Nanobody design against a bacterial oxygenase ferredoxin

A phenylalanine, followed directly by a proline, lies on a strand of the target, the ferredoxin subunit of a bacterial non-heme iron oxygenase. The binder is a 112-residue nanobody. All structures are models, and computation, not experiment, decides whether a change strengthens, weakens or maintains binding.

Target: MARFVKVADVGEVPPGTVKLVFVEGFPVALYNVEGQVYATDDTCTHDEASMSEGKLTGPVIKCYLHGAEYDVRTGKVLRMPAVAPLNTHAVKVEGKEIWVSLDGQGQGGGSL

Starting nanobody: EVQLVESGGGLVQAGGSLRLSCVASGITVSGRNMAWYRQPPGNERDWVATIVGKVGYYADSVKGRFTVSRDNAKNTLYLQMNSLEPEDTATYYCWDFNTKIWGQGTLVTVSS

The predicted pose of the binder on its target:
């Protein structure tokens, strides 16, 4: 079974907002897109800025530093200067609680 | 090649202070999400602190005593450890969330 960690209550992430959370010290951005919650790494793949400090418009997160844009549902790059996608993470909502799993995330040797 | 080299560990009496350094090469520490972890003898590696932008985040066990910071001119991440307790005894590791590499660690021993 995937290991899920509680990171927030649903009320902490209103629609159209992004929130920084930590999964065992690992920074993750949560996005509420019209009642659906998605998760990606918090680090912009272009300039390493915090994605949770960016602007969310629909499913598109815009990095505040150089304006890279990503689809938060898939991590796909939508606008240069980014070329690498954001890693996405599994999200589970149980009642009013948001849970995130990092299973499969970052397996290239450096995982905690 | 990316390298992280920790230093500043040693033996200190309870109540004392140490500042750990993590010198990076092959990456720039400015703006990166980076962290300190520690591994107590015979135990798993635990999260200590993460820096996101200019803001530090801390495990409950170290809040108010430890401060994470960086010096961009020296390309160095720091962990200032005050009011040290025997429970802080561990090998301390620097971590970069983007490249997912560890340093070799620096041992901190806190005697009672």
């Amino acid at each position: 079974m995937a290991r899920f960690v509680k990171v927030a209550d649903v009320g902490e992430v209103p629609p159209g907002t992004v929130k920084l959370v930590f999964v065992e010290g690992f920074p993750v951005a949560l996005y509420n897109v019209e009642g659906q919650v998605y998760a990606t790494d918090d680090t912009c793949t272009h300039d390493e800025a915090s994605m949770s400090e960016g602007k969310l418009t629909g499913p598109v997160i815009k990095c505040y530093l150089h304006g890279a844009e990503y689809d938060v549902r898939t991590g796909k790059v939508l606008r240069m200067p980014a070329v690498a996608p954001l890693n996405t993470h599994a999200v589970k909502v149980e009642g009013k609680e948001i849970w995130v799993s990092l299973d499969g995330q970052g397996q290239g040797g450096g995982s905690l | 090649e990316v390298q992280l080299v920790e230093s500043g560990g040693g033996l200190v009496q309870a109540g004392g202070s140490l500042r750990l350094s993590c010198v990076a090469s092959g990456i720039t520490v400015s703006g990166r999400n980076m962290a300190w972890y520690r591994q107590p003898p015979g135990n798993e590696r635990d999260w200590v602190a993460t820096i996101v932008g200019k803001v530090g985040y801390y495990a409950d066990s170290v809040k108010g005593r430890f401060t994470v910071s960086r010096d961009n001119a020296k390309n160095t991440l720091y962990l200032q450890m005050n009011s040290l307790e025997p429970e802080d005894t561990a090998t301390y590791y620097c971590w970069d969330f983007n490249t997912k590499i560890w340093g070799q660690g620096t041992l901190v021993t806190v005697s009672s």

Numbering is sequential along each chain. Each mutant is made from the template, the best design so far, and compared with it. Residues are the nanobody's unless attributed to the target.

1. Problem: The starting design has no reliable placement on the target, so Lys100 in CDR3 has no known partners. What does K100I do? Solution: Predicted binding is essentially unchanged. The placement stays uncertain, and the template stands.

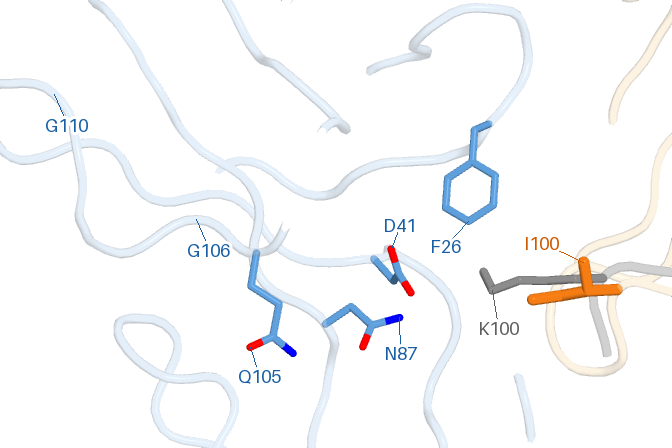
K100I near target Phe26, Asp41 and Asn87, with the old side chain gray, the new one orange and target residues blue. Each close-up shows one of several predicted models, with close polar atoms joined by dashes; the text goes by what most predictions agree on, which may be fewer bonds.

2. Problem: Gly31 in CDR1 also lacks assignable contacts. What comes of G31A? Solution: Predicted binding stays about level. The added methyl group does not settle the nanobody, and Gly31 remains.

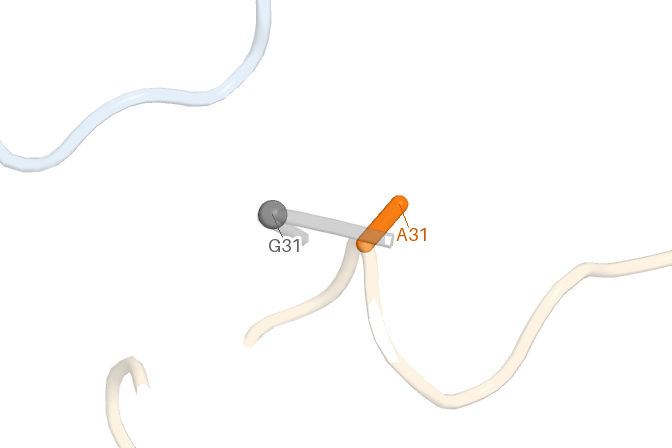
G31A, with no target residue near enough to draw.

3. Problem: How does N33W fare at CDR1's Asn33, whose partners are unknown? Solution: Predicted binding is weaker, so it is dropped. Without a trustworthy pose, contacts cannot say why.

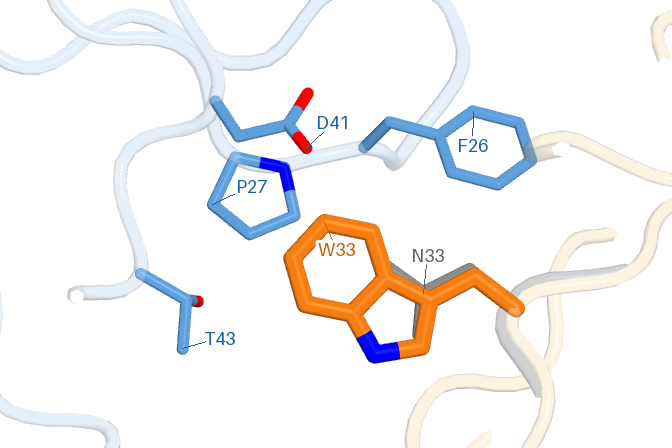
N33W near target Phe26, Pro27, Asp41 and Thr43, with the old binder overlaid on the new pose.

4. Problem: N33S/T50I/Y57S/N98K spans all three CDRs, at positions with no established contacts. What follows? Solution: The mutant has weaker predicted binding and is set aside. Its pose is still uncertain, and no single replacement can be blamed.

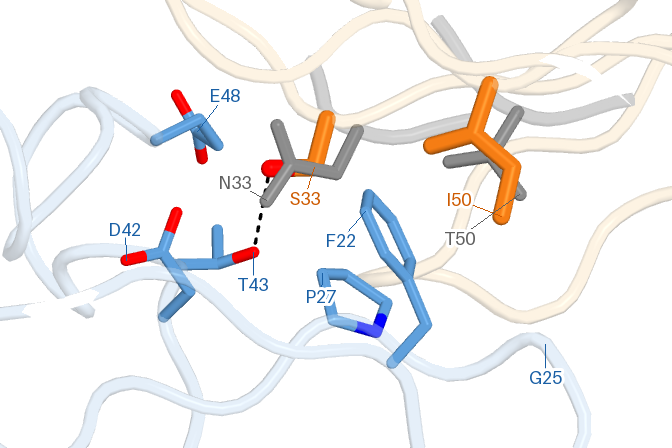
N33S/T50I near target Phe22, Gly25, Pro27, Thr43 and Glu48.

5. Problem: Val52 in CDR2 has no defined partners either. What does V52L change? Solution: Predicted binding is far stronger, and this becomes the template. A credible pose emerges, with Leu52 against target Leu20, Phe22 and Pro27. Leucine's longer reach probably lets it span this hydrophobic strand surface and anchor the nanobody.

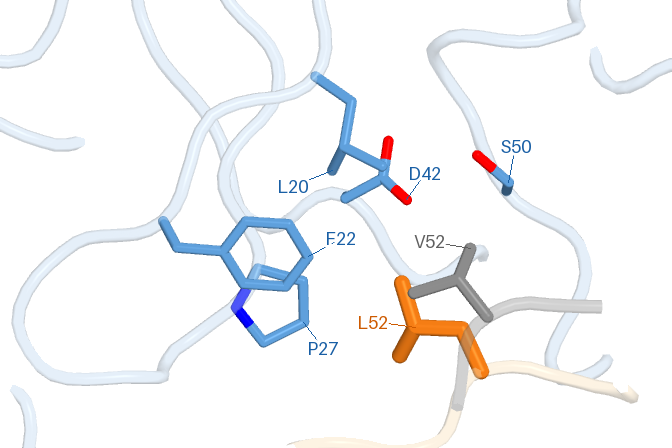
V52L with target Leu20, Phe22 and Pro27.

6. Problem: Arg32 grazes target Glu48, while Asn33 and Asn98 hydrogen-bond to it, Asn33 through the backbone. Asn33 also bonds to target Thr43, and Phe97 covers target Gly25, Phe26 and Pro27. What about R32K/N33H/F97V/N98K? Solution: Predicted binding is stronger, and all four carry forward. Lys32 forms a salt bridge with target Glu48. His33 keeps asparagine's bonds, adds one to the Glu48 backbone, and rests against target Thr43, Glu48 and Ser50. Val97 retains target Phe26 and Pro27, while Lys98 bonds to the backbone of target Cys44, Thr45 and Asp47. A better match to this acidic loop may explain the gain, though no replacement is isolated.

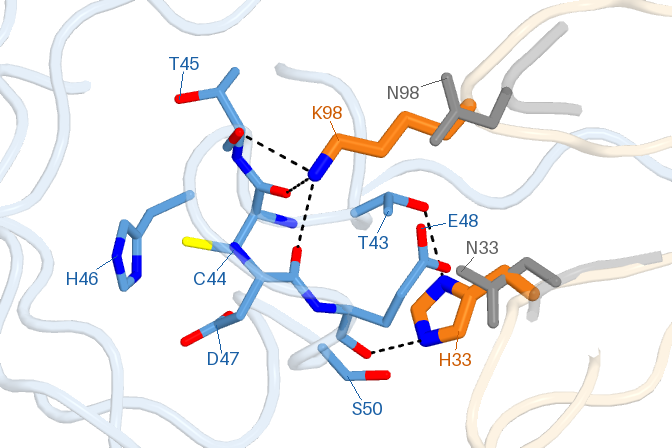
N33H/N98K along the target stretch from Thr43 to Glu48, with Ser50.

7. Problem: Gly31 skims target Glu48, and Thr50 meets target Phe22 and bonds to the Gly25 backbone. Leu52 holds the hydrophobic patch and Lys98 the loop backbone. How does G31K/T50S/L52I/K98T do? Solution: Far weaker predicted binding rules it out. The pose shifts, Lys31 and Thr98 find no lasting partners, Ser50 only brushes target Gly25, and Ile52 keeps just target Pro27. Both regions appear to loosen, but blame cannot be divided.

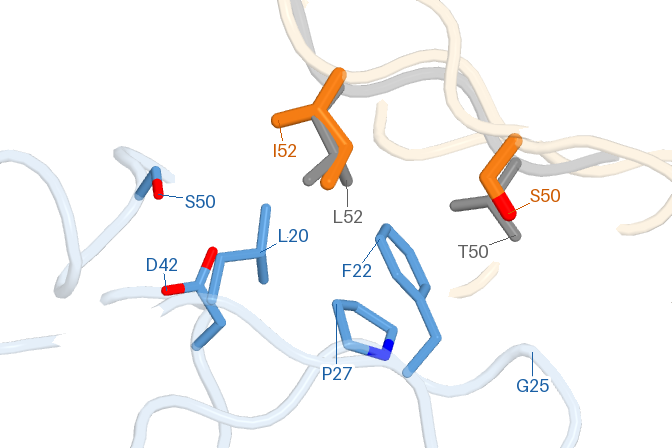
L52I/T50S with target Leu20, Phe22, Gly25 and Pro27.

8. Problem: Thr50 in CDR2 touches target Phe22 and bonds to the Gly25 backbone. What happens with T50A? Solution: Predicted binding becomes much weaker, so Thr50 stays. In a shifted pose, alanine merely grazes target Glu24, Gly25 and Phe26. Threonine probably offers both a hydroxyl for the backbone and a methyl for the ring.

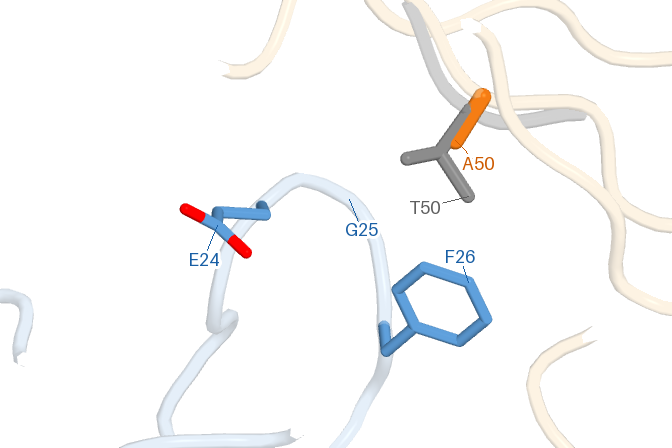
T50A near target Glu24, Gly25 and Phe26, with the old binder overlaid on the new pose.

9. Problem: His33 engages target Thr43, Glu48 and Ser50. What is the effect of H33S? Solution: The template stands, because predicted binding is far weaker. The nanobody shifts, leaving Ser33 against target Phe26. Trp47 loses target Phe22, and Tyr57 loses target Leu20. Serine seems too small to brace the loop as histidine's ring does.

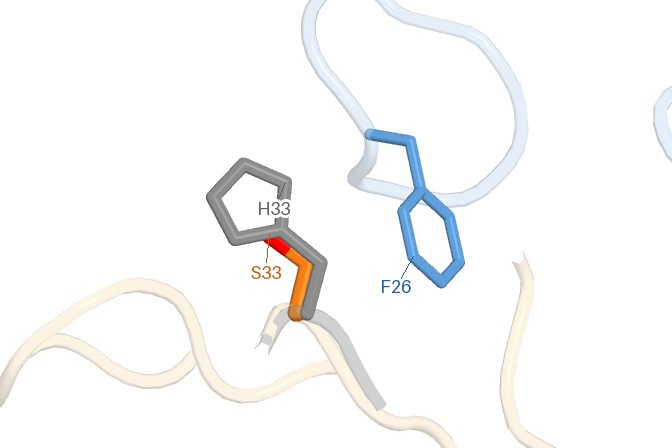
H33S beside target Phe26, with the old binder overlaid on the new pose.

10. Problem: Tyr57 in CDR2 lies against target Leu20 and Phe22. Where does Y57H lead? Solution: It gives stronger predicted binding and a new template. His57 keeps target Phe22 but gives up Leu20. The smaller ring may fit more comfortably, although the contacts do not explain the gain.

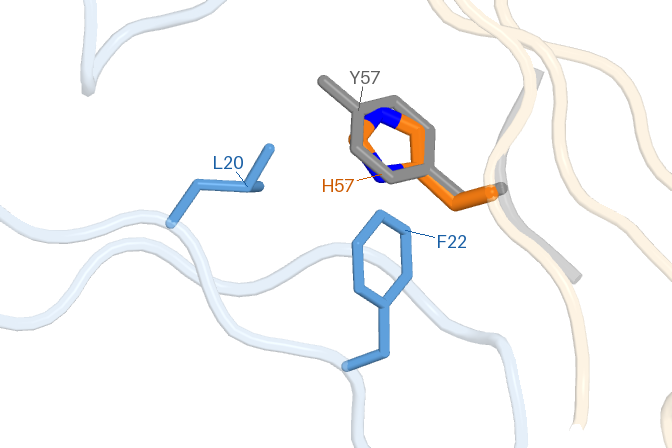
Y57H with target Leu20 and Phe22.

11. Problem: Thr50 still links target Phe22 and Gly25. What results from T50Y? Solution: Predicted binding is much weaker, and the mutant is discarded. The nanobody can no longer be placed reliably. Given the alanine result, this position probably needs threonine's particular fit, with no room for a large ring.

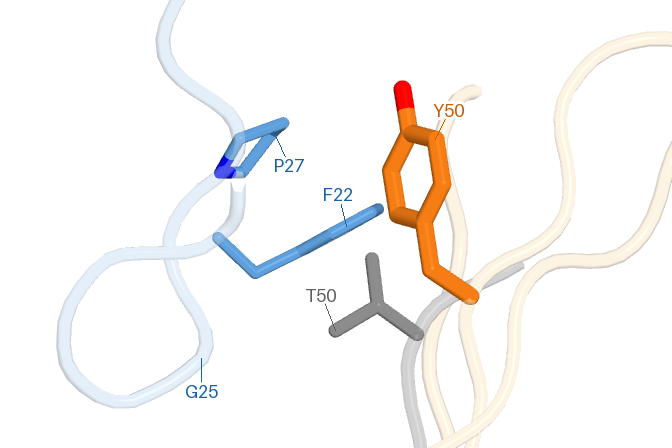
T50Y near target Phe22, Gly25 and Pro27.

12. Problem: Val97 in CDR3 contacts target Phe26 and Pro27. How does V97A compare? Solution: With far weaker predicted binding, it is not kept. The nanobody adopts a different pose, in which alanine reaches only target Phe26. A lone methyl is probably too little to cover both rings.

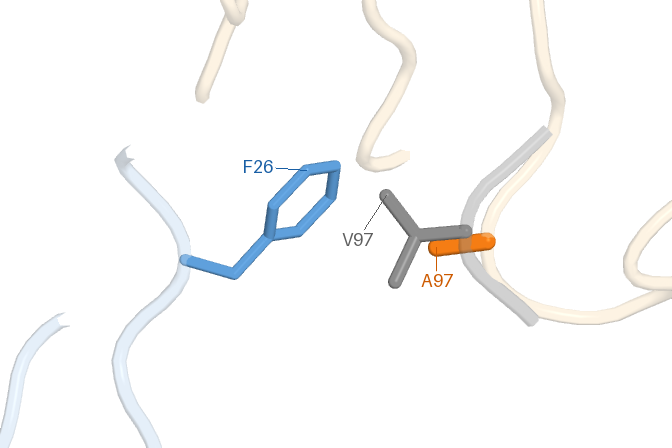
V97A beside target Phe26, with the old binder overlaid on the new pose.

13. Problem: Lys32 pairs with target Glu48, while Leu52, His57 and Val97 line the hydrophobic strands. What does K32Q/L52V/H57Y/V97F do? Solution: Predicted binding is far weaker, leaving the template in place. Neutral Gln32 forfeits the salt bridge, and Val52 misses target Pro27. Tyr57 regains target Leu20, and Phe97 keeps valine's partners. His33 trades its bond to target Thr43 for one to Asp42. Undoing the earlier gains at 52 and 57 probably contributes, but the effects are inseparable here.

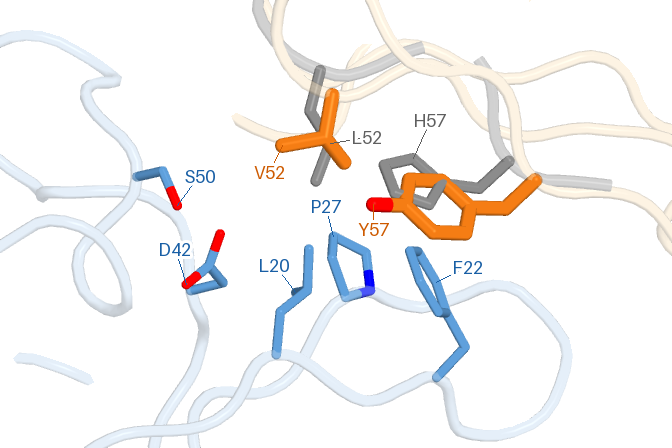
L52V/H57Y with target Leu20, Phe22 and Pro27.

14. Problem: Gly31 makes only glancing contact with target Glu48. What comes of G31R? Solution: Predicted binding is stronger, and Arg31 joins the template. It just brushes target Glu48 and Leu65, while Lys98 loses its bonds to target Cys44 and Asp47. The contacts do not account for the gain. Positive charge near the acidic loop may help, though Lys31 did not rescue mutant 7.

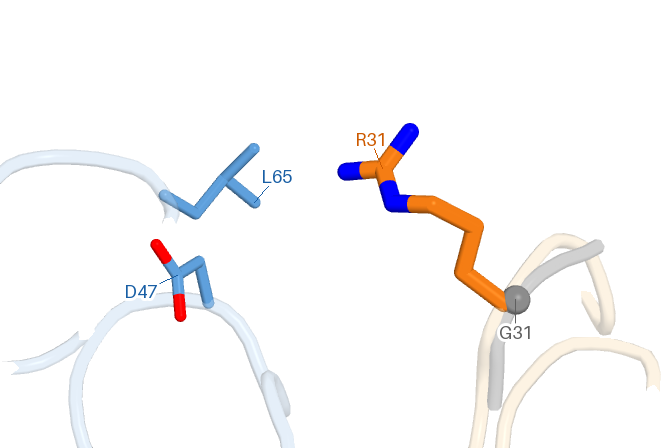
G31R near target Asp47 and Leu65.

15. Problem: Trp95 in CDR3 rests on target Phe26. What follows from W95R? Solution: Much weaker predicted binding means Trp95 stays. Arginine makes no persistent contact, probably because a flexible, charged chain substitutes poorly for a broad aromatic face.

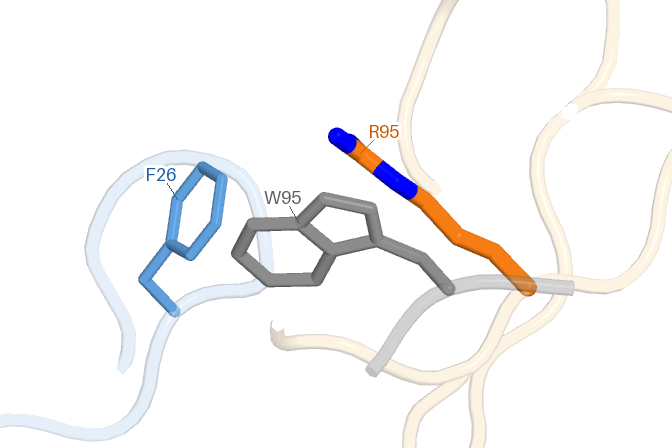
W95R near target Phe26.

16. Problem: Lys32 and His33 hold target Glu48, Val97 meets target Phe26 and Pro27, and Lys100 skims that phenylalanine. How does K32D/H33S/V97F/K100A fare? Solution: Predicted binding is far weaker, and none is kept. Asp32 only grazes target Glu48, Ser33 hardly reaches target Thr43, and Ala100 has no steady partner. Phe97 adds target Gly25 and Lys98 gains a salt bridge to target Glu48, yet neither compensates. Charge repulsion at 32 may contribute, and H33S was already costly alone.

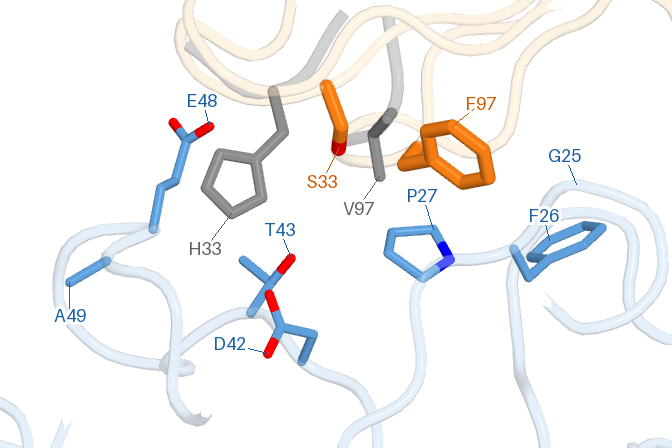
H33S/V97F with target Phe26, Pro27, Thr43 and Glu48.

The best design is mutant 14, carrying G31R/R32K/N33H/V52L/Y57H/F97V/N98K. Its interface is modelled with confidence, and its predicted binding is far stronger than the starting nanobody's.

Final nanobody: EVQLVESGGGLVQAGGSLRLSCVASGITVSRKHMAWYRQPPGNERDWVATILGKVGHYADSVKGRFTVSRDNAKNTLYLQMNSLEPEDTATYYCWDVKTKIWGQGTLVTVSS

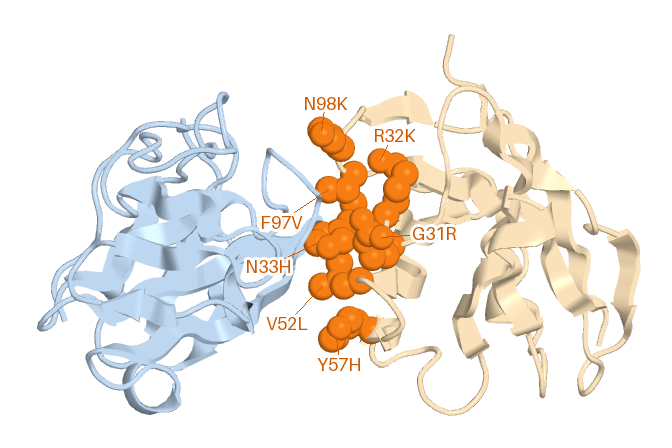
The final complex, with the target pale blue, the binder pale orange and side chains that differ from the start as orange spheres.

The predictions favor a binder that covers two neighboring surfaces. On the target's hydrophobic strands, they favor leucine at 52 across Leu20, Phe22 and Pro27, histidine at 57 on Phe22, tryptophan at 95 on Phe26, and valine's bulk at 97 over Phe26 and Pro27. Thr50 combines nonpolar contact with a backbone hydrogen bond, and framework Tyr37 and Trp47 support it around target Glu24 and Gly25.

At the target's acidic loop, they favor histidine at 33 between Thr43 and Glu48, with basic side chains at 31, 32 and 98, although the lysines were never tested singly. The replacements to avoid are those that shrink 33, 50, 52 or 97, put a large ring at 50, trade Trp95 for arginine, or, less certainly, remove the positive charge at 32.